# Exploring a minibinder's interface with a DUF3168 protein

The target was a DUF3168 domain-containing protein from Pseudacidovorax.

Target sequence: MSIVATITSTLSGLVPAPGAEPSHRCYADVMPESSKAPAVPAIVFQRVGGGSIVLLEQEMPDLRNARIQITSWATTRLLAEQLADRVEEAMRLSPDLQATPLGEPIDRYDSDTKLRGSTQDFSVWLPR

Starting minibinder: SIYTEEIILLLAFLKEDLAGYPEMEKMFQDLINAIRGMSAKEIKKNARKAMKKAKKFVEKNGIKMKYSMDDYEDTLEEMLDGLN

The predicted pose of the binder on its target:
Amino acid sequence: MSIVATITSTLSGLVPAPGAEPSHRCYADVMPESSKAPAVPAIVFQRVGGGSIVLLEQEMPDLRNARIQITSWATTRLLAEQLADRVEEAMRLSPDLQATPLGEPIDRYDSDTKLRGSTQDFSVWLPR
Amino acid sequence: SIYTEEIILLLAFLKEDLAGYPEMEKMFQDLINAIRGMSAKEIKKNARKAMKKAKKFVEKNGIKMKYSMDDYEDTLEEMLDGLN
Repeated sequence: MSIVATITSTLSGLVPAPGAEPSHRCYADVMPESSKAPAVPAIVFQRVGGGSIVLLEQEMPDLRNARIQITSWATTRLLAEQLADRVEEAMRLSPDLQATPLGEPIDRYDSDTKLRGSTQDFSVWLPR
Repeated sequence: SIYTEEIILLLAFLKEDLAGYPEMEKMFQDLINAIRGMSAKEIKKNARKAMKKAKKFVEKNGIKMKYSMDDYEDTLEEMLDGLN
């Protein structure tokens, strides 16, 4: 399974909330454009890097590293923070991602949409 | 409604903050399950009723919440103002 599919499958059930039918508002790279108000709550994630592994025998390593940036979007700071806490928990507990948070979430504000975001980076390890 | 999905998120956080209190958990879960089928009027009525019940329950039982009930209520009212 691709890194995008694995992250989506890990996070998709969090939106809108555990215990509710999922809305599938978990997206790679960008939120879909809409002529209406933004469709939140939503999770957007993006690969923003990753470490390279060099083996002494010039073989490809069994695992590759990726740095994944995840932003939880909502109309209020409270909801963005709550969703981001769920994202961290799901990433940490996923057996498929071997994910480690790379710091606390940072606050985001999008002045065009007036949305509040909570952005957190993760180091993940996946089979090649 | 624009805000129905965010109201669901708020109700779920209230349910989790009240984990260990089955009457409150059931009340919020029932609302989560039903809200997408409600009109804006029904959402406003039922969400406010649930919030009022939860505030009284929290005060009566001295429950320590992650967020104050006033913070939860203020957030809810902002979303309800967006429903039409």

All structures and outcomes described here were computed, and none was measured in an experiment.

## The first helix and its neighbors

The first candidate combined Glu6→Met in the binder's first helix with Glu78→Leu in its fourth. Glu6 lay against the target's Val40, Pro41, Ala74, Thr75 and Leu79, and hydrogen-bonded to Thr75, including its backbone. Binder Glu78 only grazed target Thr76.

The pair was predicted to be severely damaging, and the model found no reliable binding arrangement. Methionine cannot reproduce a carboxylate's hydrogen bonds, a plausible cause, although the two replacements were not separated.

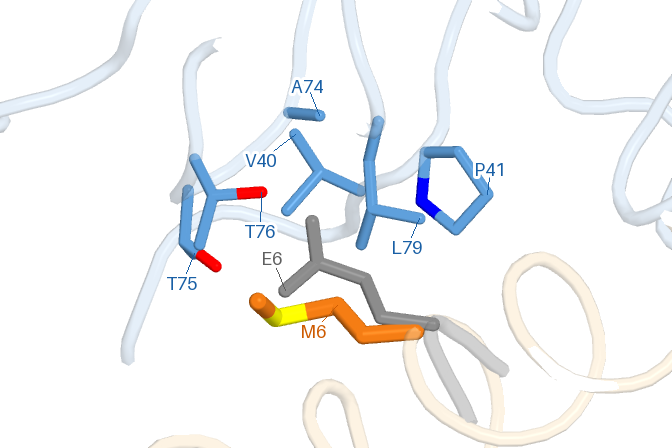
Glu6→Met, laid onto the earlier design's pose near target Val40, Pro41, Thr75 and Leu79, with the old side chain gray, the new one orange and target residues blue. Only one of the repeated predictions is pictured each time, with dashes for its possible hydrogen bonds; the text counts only contacts that most of the models share.

Next came Leu9→Met and Asp71→Leu. In the first helix, Leu9 touched target Pro41 and Leu79, while Asp71 in the fourth had no lasting contact. These replacements were predicted to be tolerated, with no clear gain, so the starting design remained the current lead. Met9 additionally reached target Pro16 and Leu83, and Leu71 met target Leu78, but binder Tyr67 lost a hydrogen bond to target Gln82. The gains and loss may have canceled.

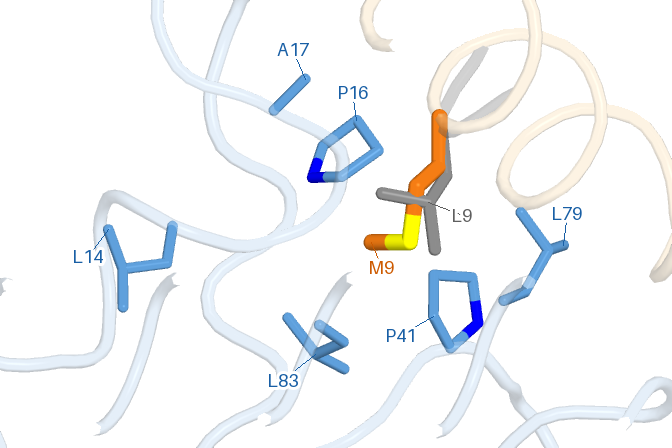
Leu9→Met beside target Pro16, Pro41, Leu79 and Leu83.

Another candidate carried Tyr3→Ser, Glu16→Asp and, in the second helix, Asn33→Tyr. Tyr3 rested on target Thr75, Glu16 formed a salt bridge with target Arg86, and Asn33 brushed target Gly19. It came out level in the prediction and was not adopted. Neither Ser3 nor Tyr33 held a steady contact, while Asp16 preserved the salt bridge, suggesting that a shorter acid could serve there.

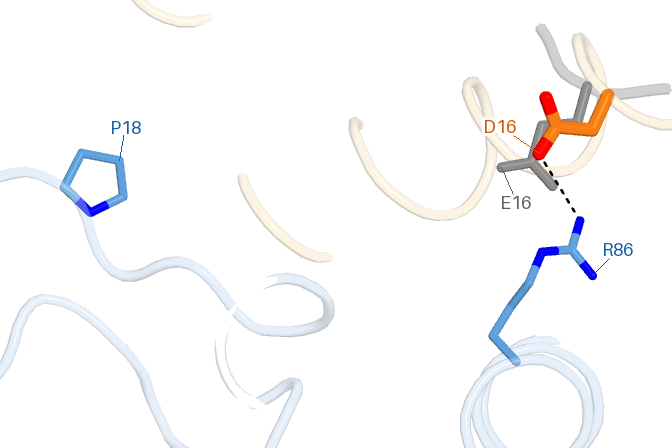
Glu16→Asp with target Pro18 and Arg86.

## Around the target's Arg86

Lys66→Arg altered a binder loop residue that lightly touched target Gln82 and Asp85. Predicted affinity was essentially unchanged, and lysine stayed. Arg66 placed its positive charge near target Arg86, where repulsion may have offset any benefit from the longer side chain.

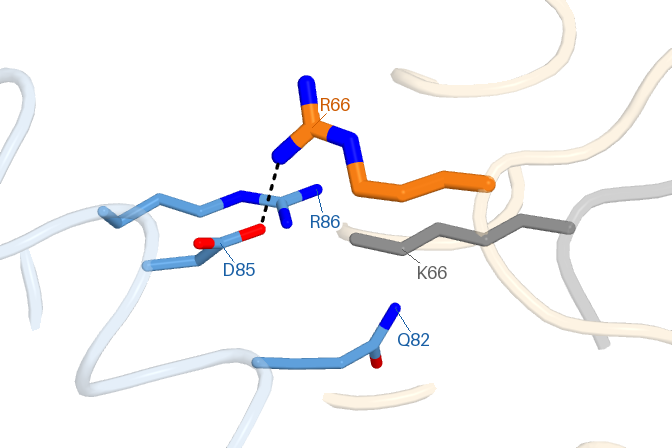
Lys66→Arg near target Gln82, Asp85 and Arg86.

Glu16→Tyr was then tried with Asn33→Gln and Arg36→Asn. Besides Glu16's bridge to target Arg86 and Asn33's glancing contact with target Gly19, this involved Arg36, which lay against target Glu21 and hydrogen-bonded to its backbone. By the model, the candidate was less likely to bind, and its placement was uncertain. Removing the acid at position 16 or shortening the side chain at 36 could each have contributed.

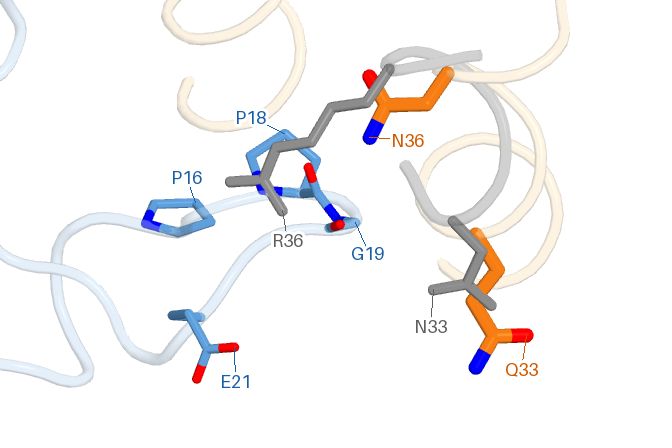
Arg36→Asn and Asn33→Gln beside target Pro16, Pro18, Gly19 and Glu21.

## The surface around the target's Leu79

Thr75→Tyr replaced a small residue in the binder's fourth helix that touched target Leu79. This was expected to reduce affinity. The tyrosine lay against target Thr76 and Leu78 instead. Elsewhere, binder Glu5 and Ile8 lost touch with target Pro16, and binder Gln29 lost its hydrogen bond to the backbone of target Gly19. The bulky ring may have shifted how the whole binder sat.

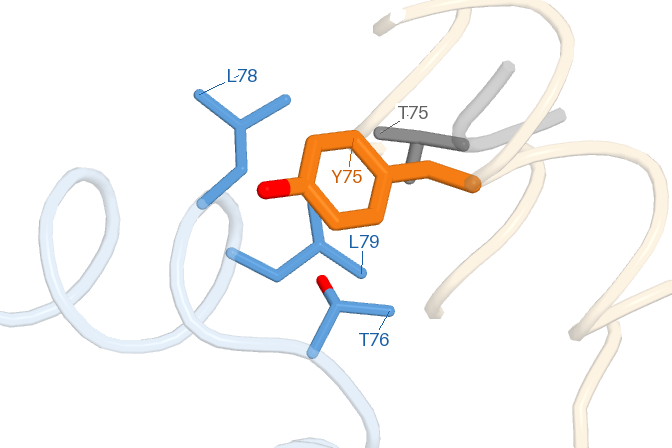
Binder Thr75→Tyr with target Thr76, Leu78 and Leu79.

The following candidate joined Glu6→Asp, Phe13→Ile and Ile32→Glu. Glu6 occupied its site beside target Thr75, Phe13 in the same helix spanned target Leu79, Gln82 and Arg86, and Ile32 in the second helix touched target Ala20.

It came out behind in the prediction. Asp6 kept the hydrogen bonds to target Thr75 but no longer reached Val40 or Pro41. Ile13 retained only target Gln82, and Glu32 had no stable partner. All three positions gave up packing, so the loss could not be assigned to one.

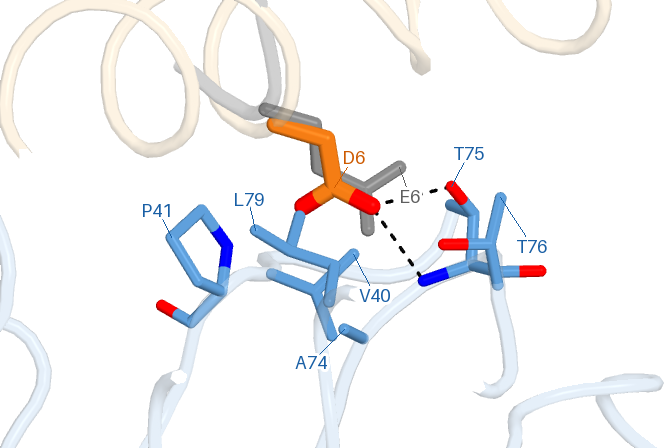
Glu6→Asp among target Val40, Pro41, Ala74, Thr75 and Leu79.

## The binder's N-terminal end

Glu5→Val, Glu6→Val and Glu16→Ile exchanged first-helix acids for branched hydrophobic residues. Glu5 had touched target Pro16 and Arg25, Glu6 had bonded to target Thr75, and Glu16 had paired with target Arg86. The model judged this candidate far less likely to bind and could not place it with confidence. The new side chains could supply neither hydrogen bonds nor salt bridges, and valine also favors helices less than glutamate does.

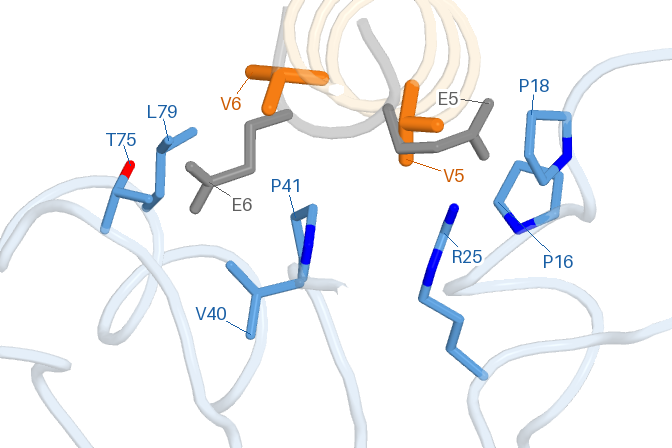
Glu6→Val and Glu5→Val near target Pro16, Arg25, Val40, Pro41 and Thr75.

Glu6→Pro, on its own, changed the residue lying between target Val40, Pro41 and Thr75. It was expected to reduce affinity sharply, and no dependable complex emerged. Proline lacks the carboxylate that bonded to Thr75 and can also distort a helix, so either effect might have been responsible.

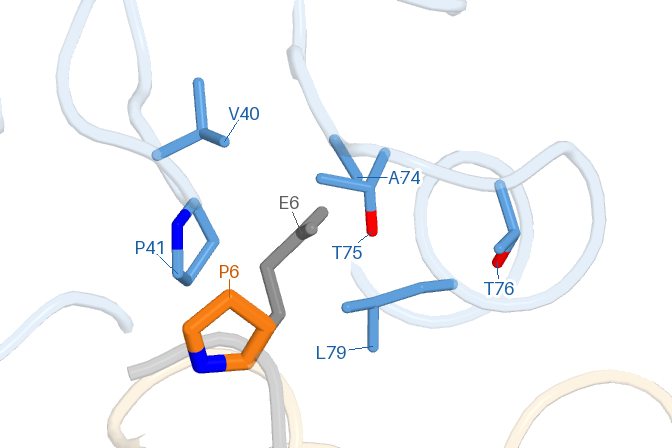
Glu6→Pro with target Val40, Pro41, Ala74, Thr75 and Leu79.

Ile2→Lys was paired with Glu5→Asp. Ile2, in the binder's opening loop, touched target Ala37, while Glu5 rested against target Pro16 and Arg25. The combination was predicted to be advantageous and became the current lead.

Lys2 lay against target Val40. Asp5 kept both of glutamate's contacts and added a salt bridge to Arg25, perhaps because the shorter side chain positioned its charge better. Binder Leu9 and Phe13 also reached target Leu83, although binder Arg36 let go of target Glu21. The new bridge was an appealing explanation, but neither replacement was tested alone.

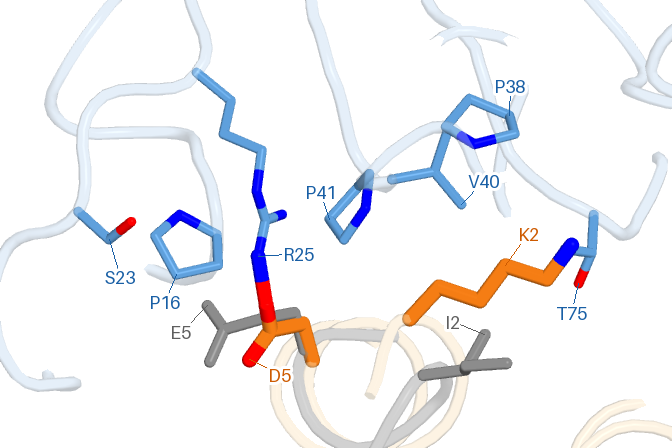
Glu5→Asp and Ile2→Lys near target Pro16, Arg25, Val40 and Pro41.

## Contacts at the target's Asp85, Thr76 and Thr75

In the current lead, binder Lys66 formed a salt bridge with target Asp85, and binder Glu78 touched target Thr76. A candidate with Lys66→His and Glu78→Asp came out behind in the prediction. His66 merely skimmed target Gln82, and Asp78 made no steady contact. Both side chains were probably too short, and histidine, mostly uncharged at neutral pH, is a weak substitute for lysine in a salt bridge.

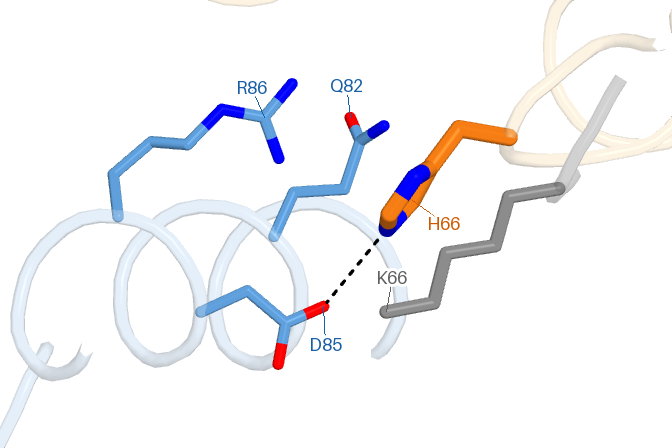
Lys66→His beside target Gln82, Asp85 and Arg86.

Glu6→Val was then made alone, at a position that still hydrogen-bonded to target Thr75 and touched the surrounding hydrophobic residues. It was predicted to be highly damaging, leaving no trustworthy binding arrangement. Together with the methionine and proline candidates, this suggested that the site needed a hydrogen-bond acceptor. Aspartate, the only replacement to retain the acid, was also the only one to keep a defined position there.

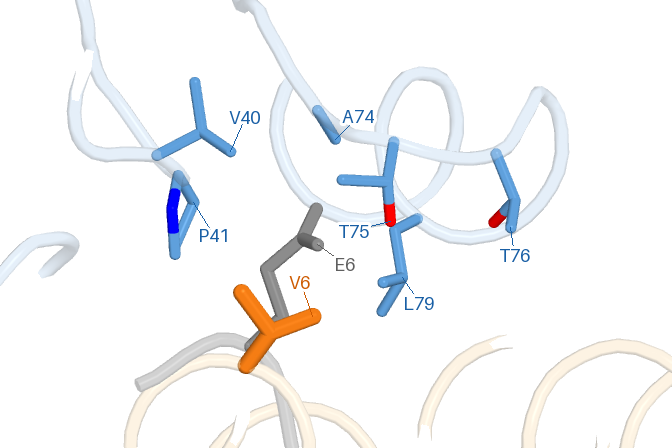
Glu6→Val among target Val40, Pro41, Ala74, Thr75 and Leu79.

## The middle of the first helix

Leu9→Phe arrived with Gln29→Glu and Tyr72→Ile. Leu9 now touched target Pro16, Ala17, Pro41, Leu79 and Leu83. Gln29 in the second helix had no persistent contact, and Tyr72 in the fourth lay against target Gln82 and hydrogen-bonded to it. The set was expected to enhance affinity, and all three replacements entered the current lead.

Phe9 lay against target Leu14, Val15, Pro16 and Pro41, leaving Leu79 and Leu83. Glu29 remained without a partner, Ile72 only brushed target Leu78, and binder Tyr67 gained contact with target Glu81. These contacts did not reveal which replacement helped.

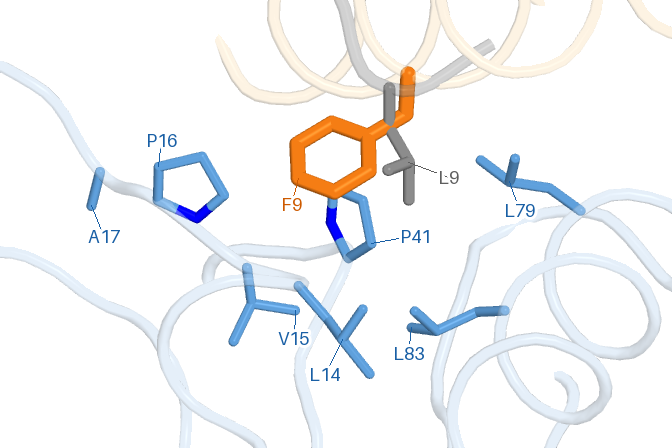
Leu9→Phe with target Leu14, Val15, Pro16, Pro41, Leu79 and Leu83.

Asp17→Ser changed a first-helix residue that formed a salt bridge with target Arg86 in this lead. The candidate fell far behind in the prediction. Ser17 held no steady contact, and although binder Phe9 picked up target Gln82, Leu83 and Arg86, binder Phe13 lost target Leu79. Because this was a single replacement, it argued strongly for a negative charge at position 17.

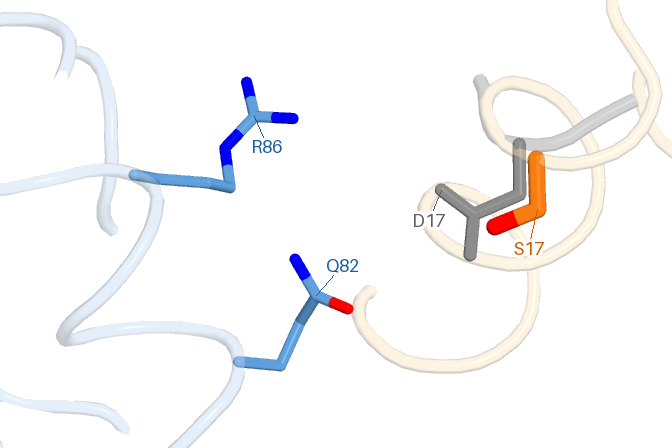
Asp17→Ser near target Gln82 and Arg86.

Phe9→Leu restored the original residue where the ring had been touching target Leu14, Val15, Pro16 and Pro41. By the model, this candidate was much more likely to bind, and it became the current lead.

Leu9 settled against target Pro41, Leu79 and Leu83, and binder Phe13 gained a backbone hydrogen bond with target Arg86. The smaller side chain probably let the helix sit more snugly. The earlier gain therefore seemed to have come from Gln29→Glu, Tyr72→Ile or both, in spite of the phenylalanine.

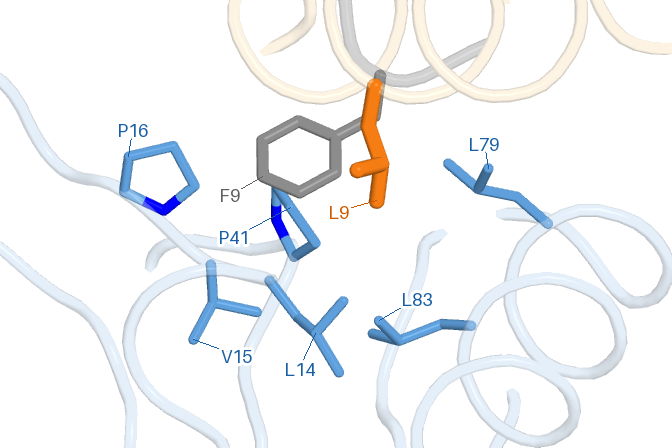
Phe9→Leu with target Leu14, Val15, Pro16, Pro41, Leu79 and Leu83.

## Along the target helix from Leu78 to Arg86

Glu16→Gln, Arg36→Tyr and Lys66→Phe were tested together. These binder residues respectively bridged to target Arg86, touched target Pro18 and bridged to target Asp85. The combination was expected to reduce affinity greatly.

Gln16 hydrogen-bonded to target Arg86 and Glu89, and Tyr36 still touched Pro18. Phe66 had no lasting contact, while neighboring Tyr67 lost target Glu81 and its hydrogen bond to Asp85. Giving up both salt bridges was a likely cause, though their separate costs remained unknown.

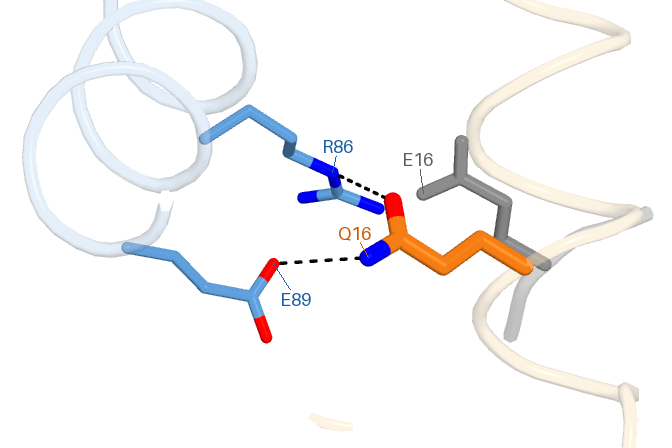
Glu16→Gln beside target Arg86 and Glu89.

Another candidate combined Phe13→Met, Tyr67→Phe and Thr75→Asp. Phe13 covered target Leu79, Gln82, Leu83 and Arg86. Tyr67, in the loop, touched target Leu78, Glu81 and Gln82 and hydrogen-bonded to Asp85. Binder Thr75 lay against target Thr76 and Leu78.

This was predicted to be very damaging. Met13 lost both target leucines, and Phe67 kept its packing but lacked the hydroxyl needed to bond to Asp85. Asp75 gained a hydrogen bond to target Thr76, yet put a charge beside hydrophobic Leu78. Any of these changes could have contributed.

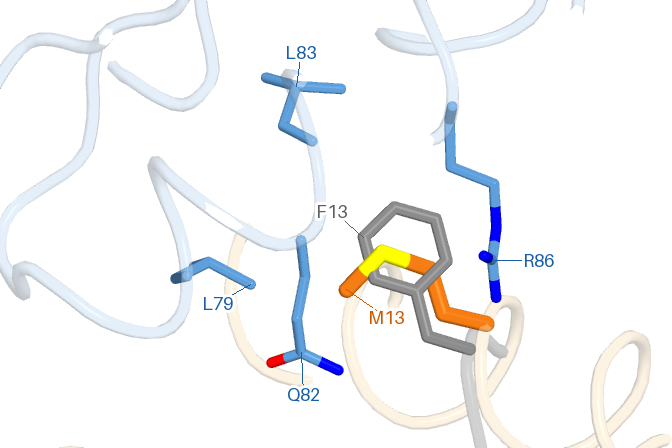
Phe13→Met with target Leu79, Gln82, Leu83 and Arg86.

## What this target wants from a binder

The best design was the lead obtained by restoring Leu9. It carried Ile2→Lys, Glu5→Asp, Gln29→Glu and Tyr72→Ile, and came out far ahead of the start in the prediction, with a confidently modelled interface.

Final minibinder: SKYTDEIILLLAFLKEDLAGYPEMEKMFEDLINAIRGMSAKEIKKNARKAMKKAKKFVEKNGIKMKYSMDDIEDTLEEMLDGLN

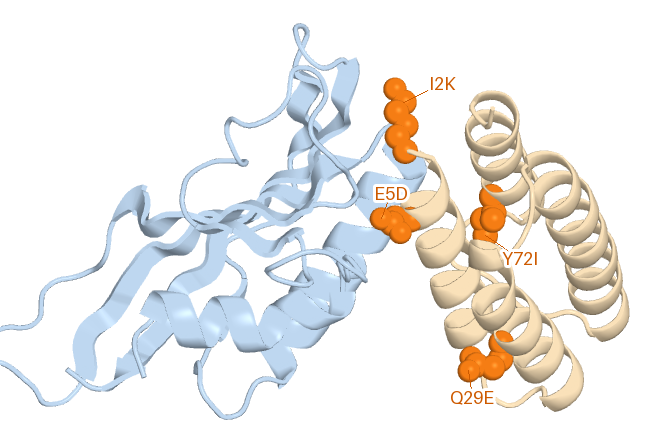
The final complex, with the target pale blue, the binder pale orange and side chains that differ from the start shown as orange spheres.

The predictions favored a first helix that combined well-placed acids with hydrophobic packing. Single replacements gave the clearest support to Glu6, bonding to target Thr75, to Asp17, pairing with target Arg86, and to Leu9, nestled against target Pro41, Leu79 and Leu83.

Evidence from combined replacements also favored Asp5 opposite target Arg25, an acid at binder position 16 facing Arg86, and Phe13 covering the target's Leu79 and Leu83. In the binder's loop, Lys66 and Tyr67 offered a positive charge and a hydroxyl to target Asp85. Glu29 and Ile72 were worth keeping together, although their contacts did not explain the benefit.

The predictions argued against nonpolar residues at binder position 6, bulky rings in place of Leu9 or the binder's Thr75, and removing the acids that faced target Arg86.